Fitting a small helical binder to a KTSC domain

How can a protein cover a surface where oily and polar side chains lie side by side? This site on a KTSC domain-containing protein from Rhizobiaceae mixes exposed hydrocarbon, which favors burial, with hydroxyl and charged groups, which give up water at a cost. All structures and binding outcomes here are computed predictions, and none comes from an experiment.

The target sequence is MHRIAVSSRLIAEIAYDPDRQHLDVTFQDGVVRELAQVPTKTVSGLLTATSPGSYYMTYIRKVFPRRDGTAASQSARTA

The starting binder, of 83 residues, is SLEKELLRAMRELAKKLSEKAIERAVEIFSRKDPQAGAIMFVFYLIYREARKEGKSKEEIRKALNKYIEEVKKEFEKAEKANQ

The binder lies across the target's strands, loops and a helix, mainly using its own third helix. Every mutation is in the binder, and each round is compared with the reference, the best design so far.

Would P34K/Y67F loosen the modelled grip, given that P34 only grazes target A5 and Y67, in the fourth helix, has no steady target contact? No, the predicted grip tightens, and this becomes the reference. K34 rests against A5, while F67 stays clear of the target. Lysine's longer chain may cover A5 better, though either mutation could be responsible.

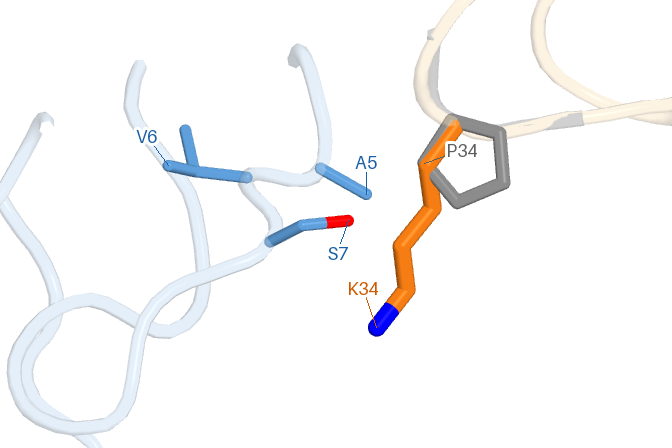
P34K beside target A5, V6 and S7, with the old side chain gray, the new one orange and target residues blue. Here and below, any dashes link polar atoms that lie close in one sampled model; a bond that most other predictions lack is treated as absent in the text.

With K34 against target A5 and K52 just brushing target P18, is K34W/K52I expected to bind worse than the reference? Yes, far worse in the prediction. W34 reaches both A5 and S7 of the target, while I52 has no steady contact. A bulky ring may suit this edge poorly, but the contacts leave the size of the drop unexplained.

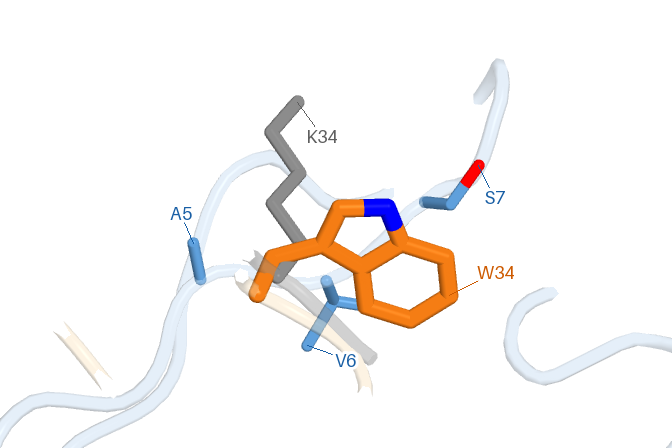
K34W near target A5, V6 and S7.

Is S18D/Q35D/F43V/R48F predicted to enhance affinity, reduce it or leave it alone, when only R48 of these engages the target, through a salt bridge to D19? It enhances predicted affinity, and all four mutations enter the reference. D35 hydrogen-bonds to target S7, and F48 lies over target P18 and D19. Binder D18 and V43 make no steady contact, and V42 lets go of target T48. A new hydrogen bond and a ring against proline plausibly outweigh the lost salt bridge, though neither is tested alone.

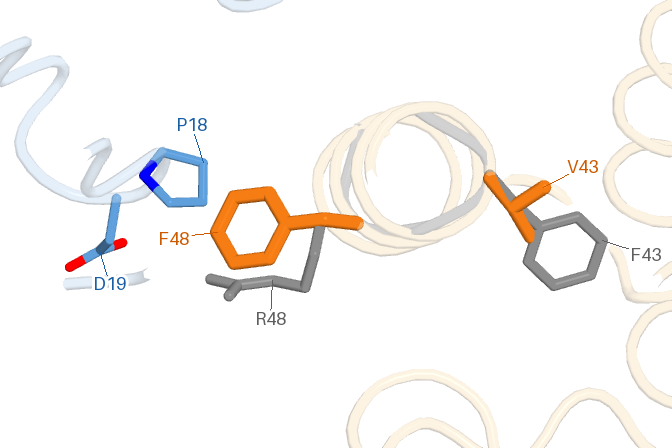
R48F and F43V, shown with target P18 and D19.

Would V26L/E49Q be worth keeping, where V26 in the second helix skims target I4 and E49 hydrogen-bonds to target T40? Not especially: predicted binding hardly changes, and the reference stands. L26 meets target H2, and Q49 keeps the bond to T40. Glutamine has glutamate's reach, which suggests that this bond does not need a charge.

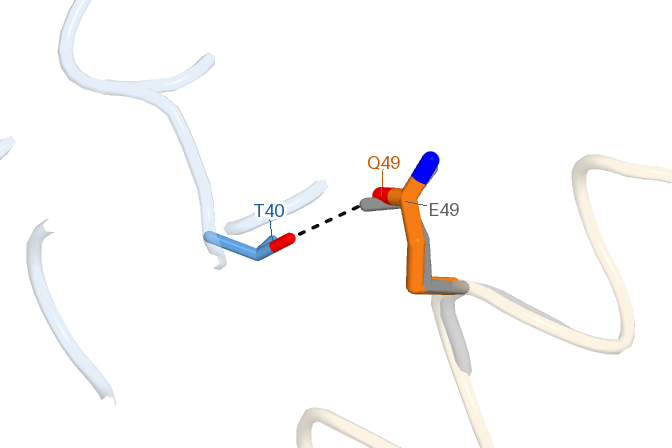
E49Q next to target T40.

Which way does V42L/L45M shift predicted affinity, with V42 against target S44 and L47, and L45 among target Y16, P18 and V43? Sharply downward. L42 trades target L47 for T48, and M45 leaves P18 while picking up T40 and S44. Binder D35 also loses target S7, and A38 loses L47. The longer side chains may unseat the helix.

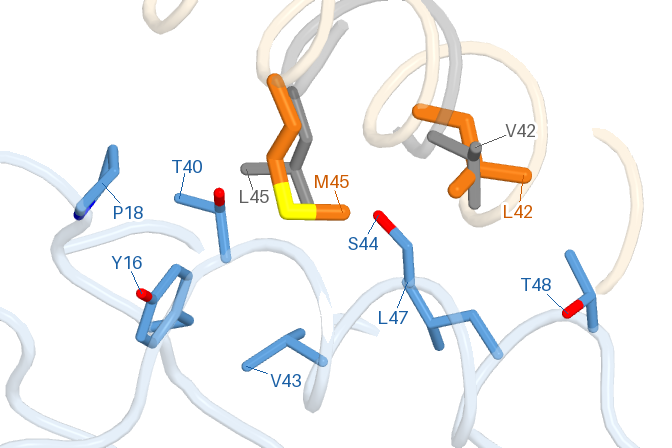
L45M and V42L among target Y16, P18, T40, V43, S44, L47 and T48.

Binder A38 touches target L47, and F41 spans target H2, I4, Y16 and L47. Would A38T/F41N/L45V/E49M, which also alters the central leucine and the partner of target T40, cost grip? Yes, the predicted grip loosens greatly, and no reliable bound arrangement emerges. Removing so much nonpolar surface along with a hydrogen-bonding group is a likely cause, though the four effects cannot be separated.

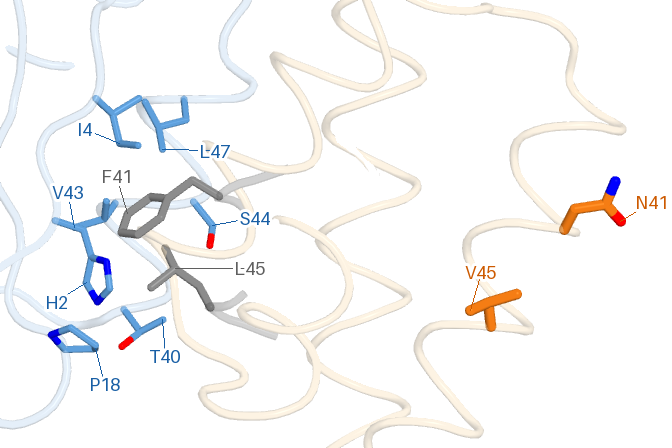
F41N and L45V laid onto the earlier design's pose, with target H2, I4, P18, T40, V43, S44 and L47.

Is the binder expected to be weaker after E23V/F41V, which replaces a glutamate lying against target H2 and the ring spanning four target residues? Yes, it is predicted to bind far worse. V23 has no steady contact, and V41 keeps target I4 and L47 but loses H2 and Y16. K52 gains a hydrogen bond to the backbone of target D19, without rescuing the design. Valine seems too short at either position.

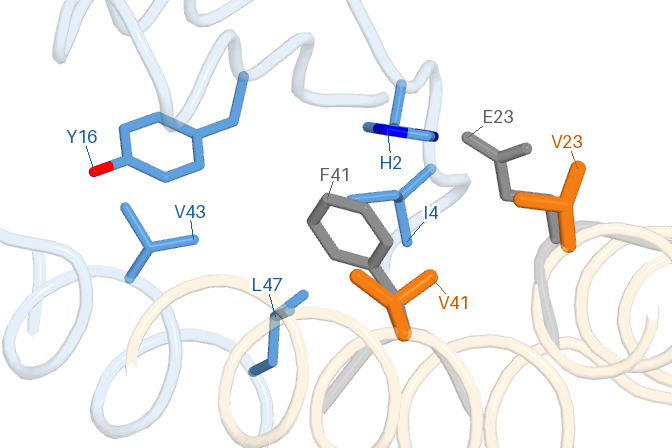
F41V and E23V with target H2, I4, Y16, V43 and L47.

How should A38E/F48L be classed, given that A38 sits against target L47 and F48 covers target P18 and D19? It is strongly affinity-reducing in the prediction, and the binder cannot be placed with confidence. A large, charged side chain probably fits badly where alanine meets leucine, and losing the ring may add to the cost.

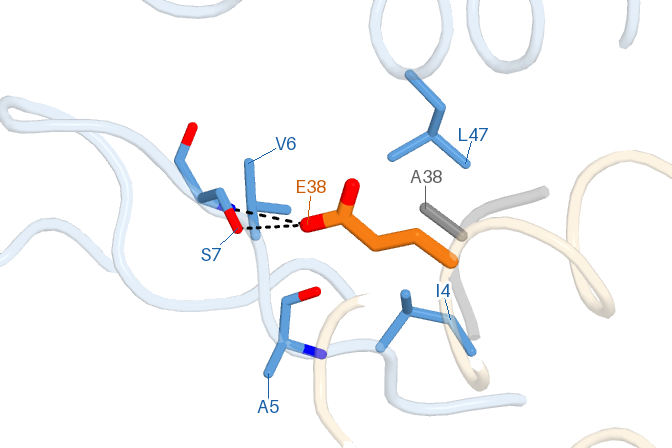
A38E near target I4, A5, V6, S7 and L47.

Would E23H/K34Q, changing the residues against target H2 and A5 respectively, be worth adopting? No, predicted binding declines. Both contacts persist, H23 adds a hydrogen bond to H2, Q34 adds one to target S7, and V26 now meets H2. However, binder A38 loses target L47 and Y44 loses H2. Exposed hydrogen bonds compete with water and may not repay the lost packing.

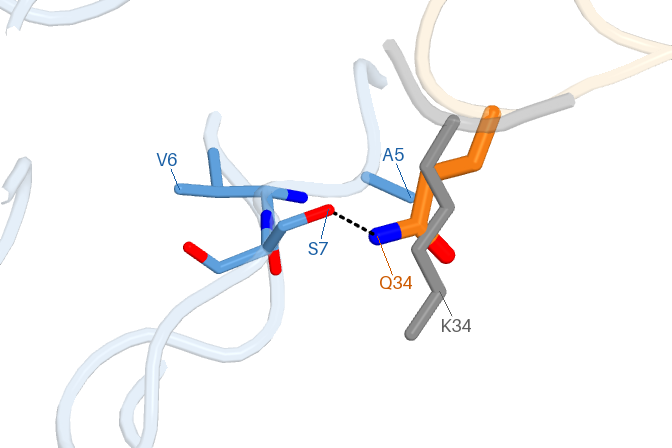
K34Q beside target A5, V6 and S7.

Where does predicted affinity go with E49S/K52M, when E49 bonds to target T40 and K52 lightly touches target P18? Steeply down. S49 only grazes T40, M52 has no steady contact, and L45 slips off P18. Serine is probably too short to keep the hydrogen bond, though replacing the lysine may matter too.

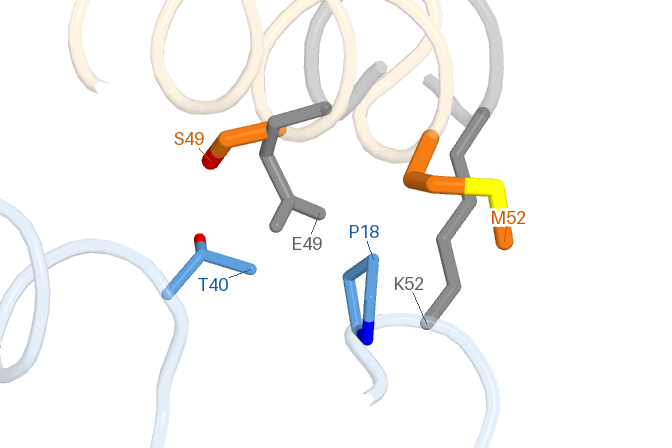
E49S and K52M with target P18 and T40.

Would V42N/L45S/F48Y/E49Y weaken the hold of a helix face that runs from target L47 across Y16 and P18 to T40? Yes, the modelled hold weakens greatly, leaving no trustworthy picture of the complex. Asparagine and serine bring polar groups to a largely oily patch, a likely penalty that prevents any separate judgment of the tyrosines.

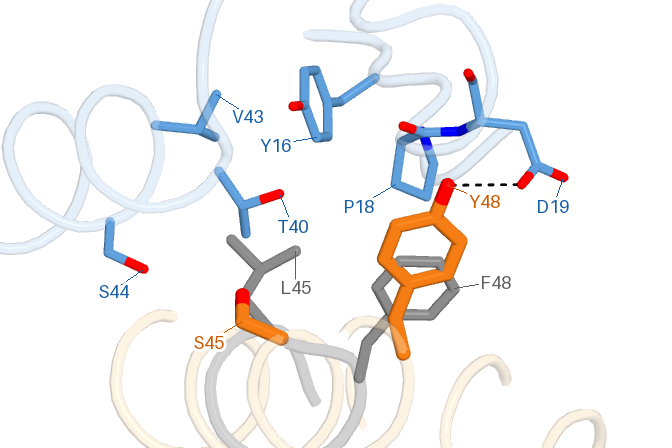
L45S and F48Y with target Y16, P18, D19, T40, V43 and S44.

Is K34R/F41K a poorer binder in the model, with replacements at the contact with target A5 and the ring over target H2, I4, Y16 and L47? Yes, it is predicted to be much poorer, and its position on the target is uncertain. Arginine keeps lysine's charge, so suspicion falls mainly on F41K, which would bury a charge among nonpolar groups.

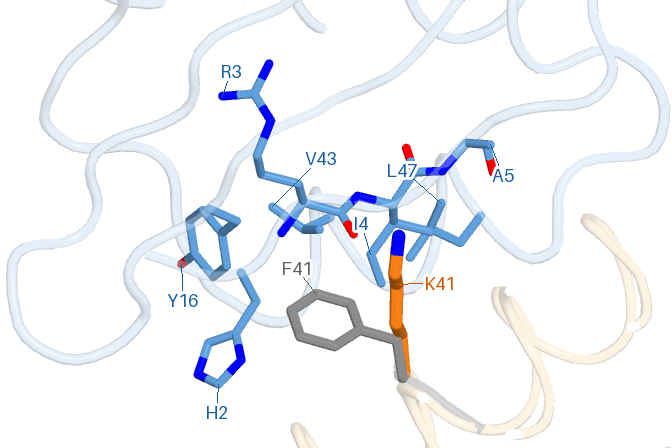
F41K laid onto the earlier design's pose, with target H2, R3, I4, A5, Y16, V43 and L47.

Does F48L/E49N count as enhancing, reducing or neutral, as it replaces the ring over target P18 and D19 and the partner of target T40? It greatly reduces predicted affinity. L48 keeps P18 but loses D19, and N49 no longer bonds to T40, although V42 regains target T48. Since glutamine preserves that bond, asparagine may simply lack the reach.

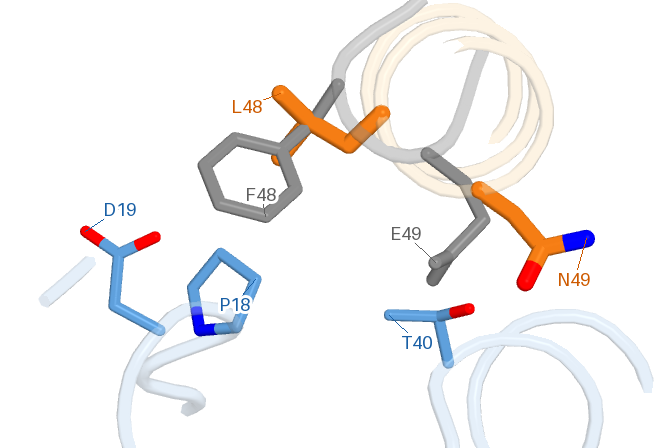
F48L and E49N beside target P18, D19 and T40.

Would E23L/E53Q be worth keeping, with E23 against target H2 and E53 making no steady contact? Yes, predicted binding improves, and this becomes the reference. L23 still lies against H2, and Q53 stays off the target. Leucine may cover the histidine ring with a reach that valine lacks, but removing two negative charges could also contribute.

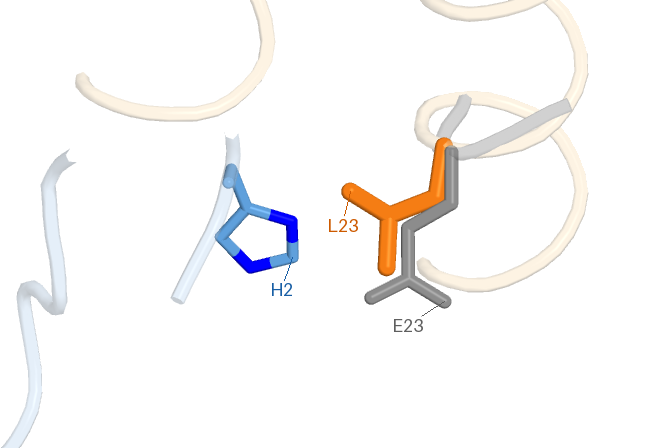
E23L next to target H2.

In which direction does K34L/L45M move predicted affinity, with K34 on target A5 and L45 now touching target Y16, P18, T40 and V43? Far downward. L34 touches target A5 and S7, while M45 keeps Y16 and V43, gains S44, and loses P18 and T40. Binder D35 loses target S7, and F67 loses a contact it has in the reference with target T48. Both M45 variants give up P18, suggesting that leucine's branched shape fits better.

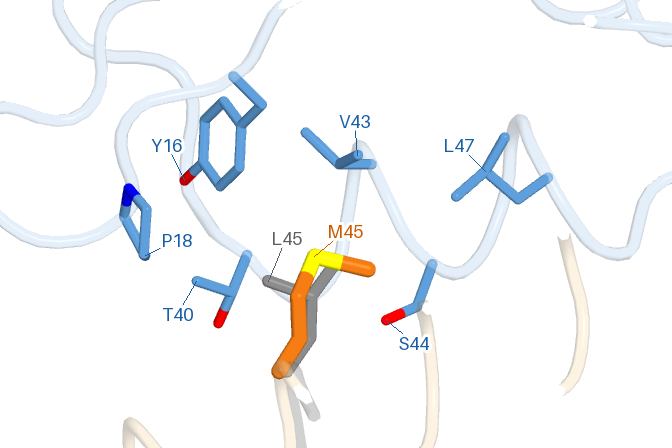
L45M among target Y16, P18, T40, V43, S44 and L47.

Would K34E/D35F/F41Q/F48N lose grip, when it alters the contacts with target A5 and S7 and both phenylalanines on the binding helix? Yes, the predicted loss is large, with no dependable binding position. Polar amides are probably poor substitutes for the rings, and F35 cannot make aspartate's hydrogen bond.

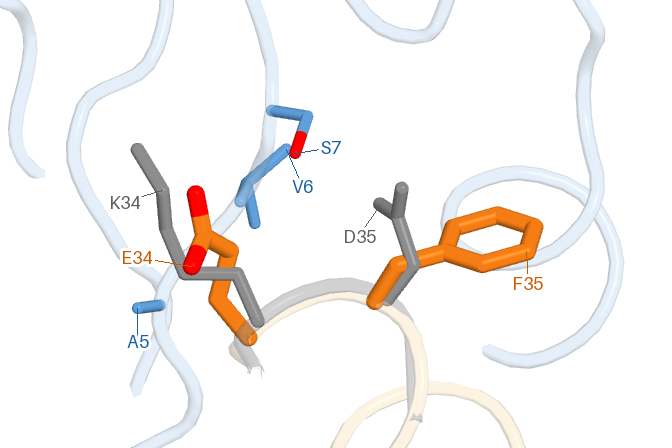
D35F and K34E laid onto the earlier design's pose, with target A5, V6 and S7.

Is V42S/L45T expected to bind worse, given that V42 meets target S44 and L47 and L45 sits among target Y16, P18, T40 and V43? Yes, far worse in the prediction, and the model finds no convincing complex. Small hydroxyl side chains would likely leave the nonpolar center poorly covered.

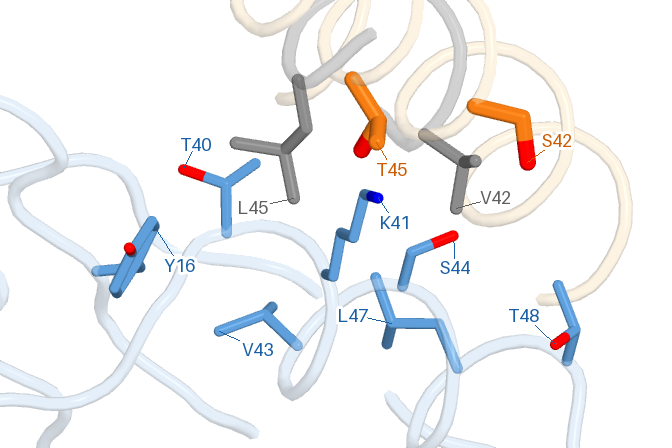
L45T and V42S with target Y16, T40, K41, V43, S44, L47 and T48.

The best design overall is the reference formed by E23L/E53Q, and it carries S18D/E23L/P34K/Q35D/F43V/R48F/E53Q/Y67F. It is predicted to bind far better than the start, with a confidently modelled interface.

Its sequence is SLEKELLRAMRELAKKLDEKAILRAVEIFSRKDKDAGAIMFVVYLIYFEARKQGKSKEEIRKALNKFIEEVKKEFEKAEKANQ

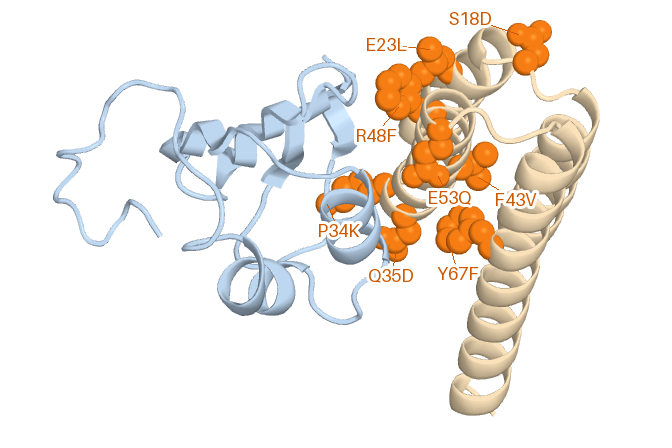
The final complex, with the target pale blue, the binder pale orange and side chains that differ from the start as orange spheres.

What does this target want from a binder? The predictions favor a closely fitted nonpolar face on the third helix. Binder F41 spreads a ring over target H2, I4, Y16 and L47, and L45 fits among target Y16, P18, T40 and V43. Small A38 and V42 meet target L47, Y44 covers target H2 and P18, and F48 lies over target P18 and D19.

Around that face, the predictions favor leucine at binder position 23 against target H2, lysine at 34 against A5, aspartate at 35 bonding to S7, and glutamate or glutamine at 49, long enough to bond to T40. Binder F67 adds a contact with target T48.

They disfavor polar or charged groups at binder positions 38, 41, 42 and 45, smaller side chains at 41, 48 and 49, and longer ones at 42 and 45. Because every round combines mutations, these preferences are inferences, firmest where several variants agree.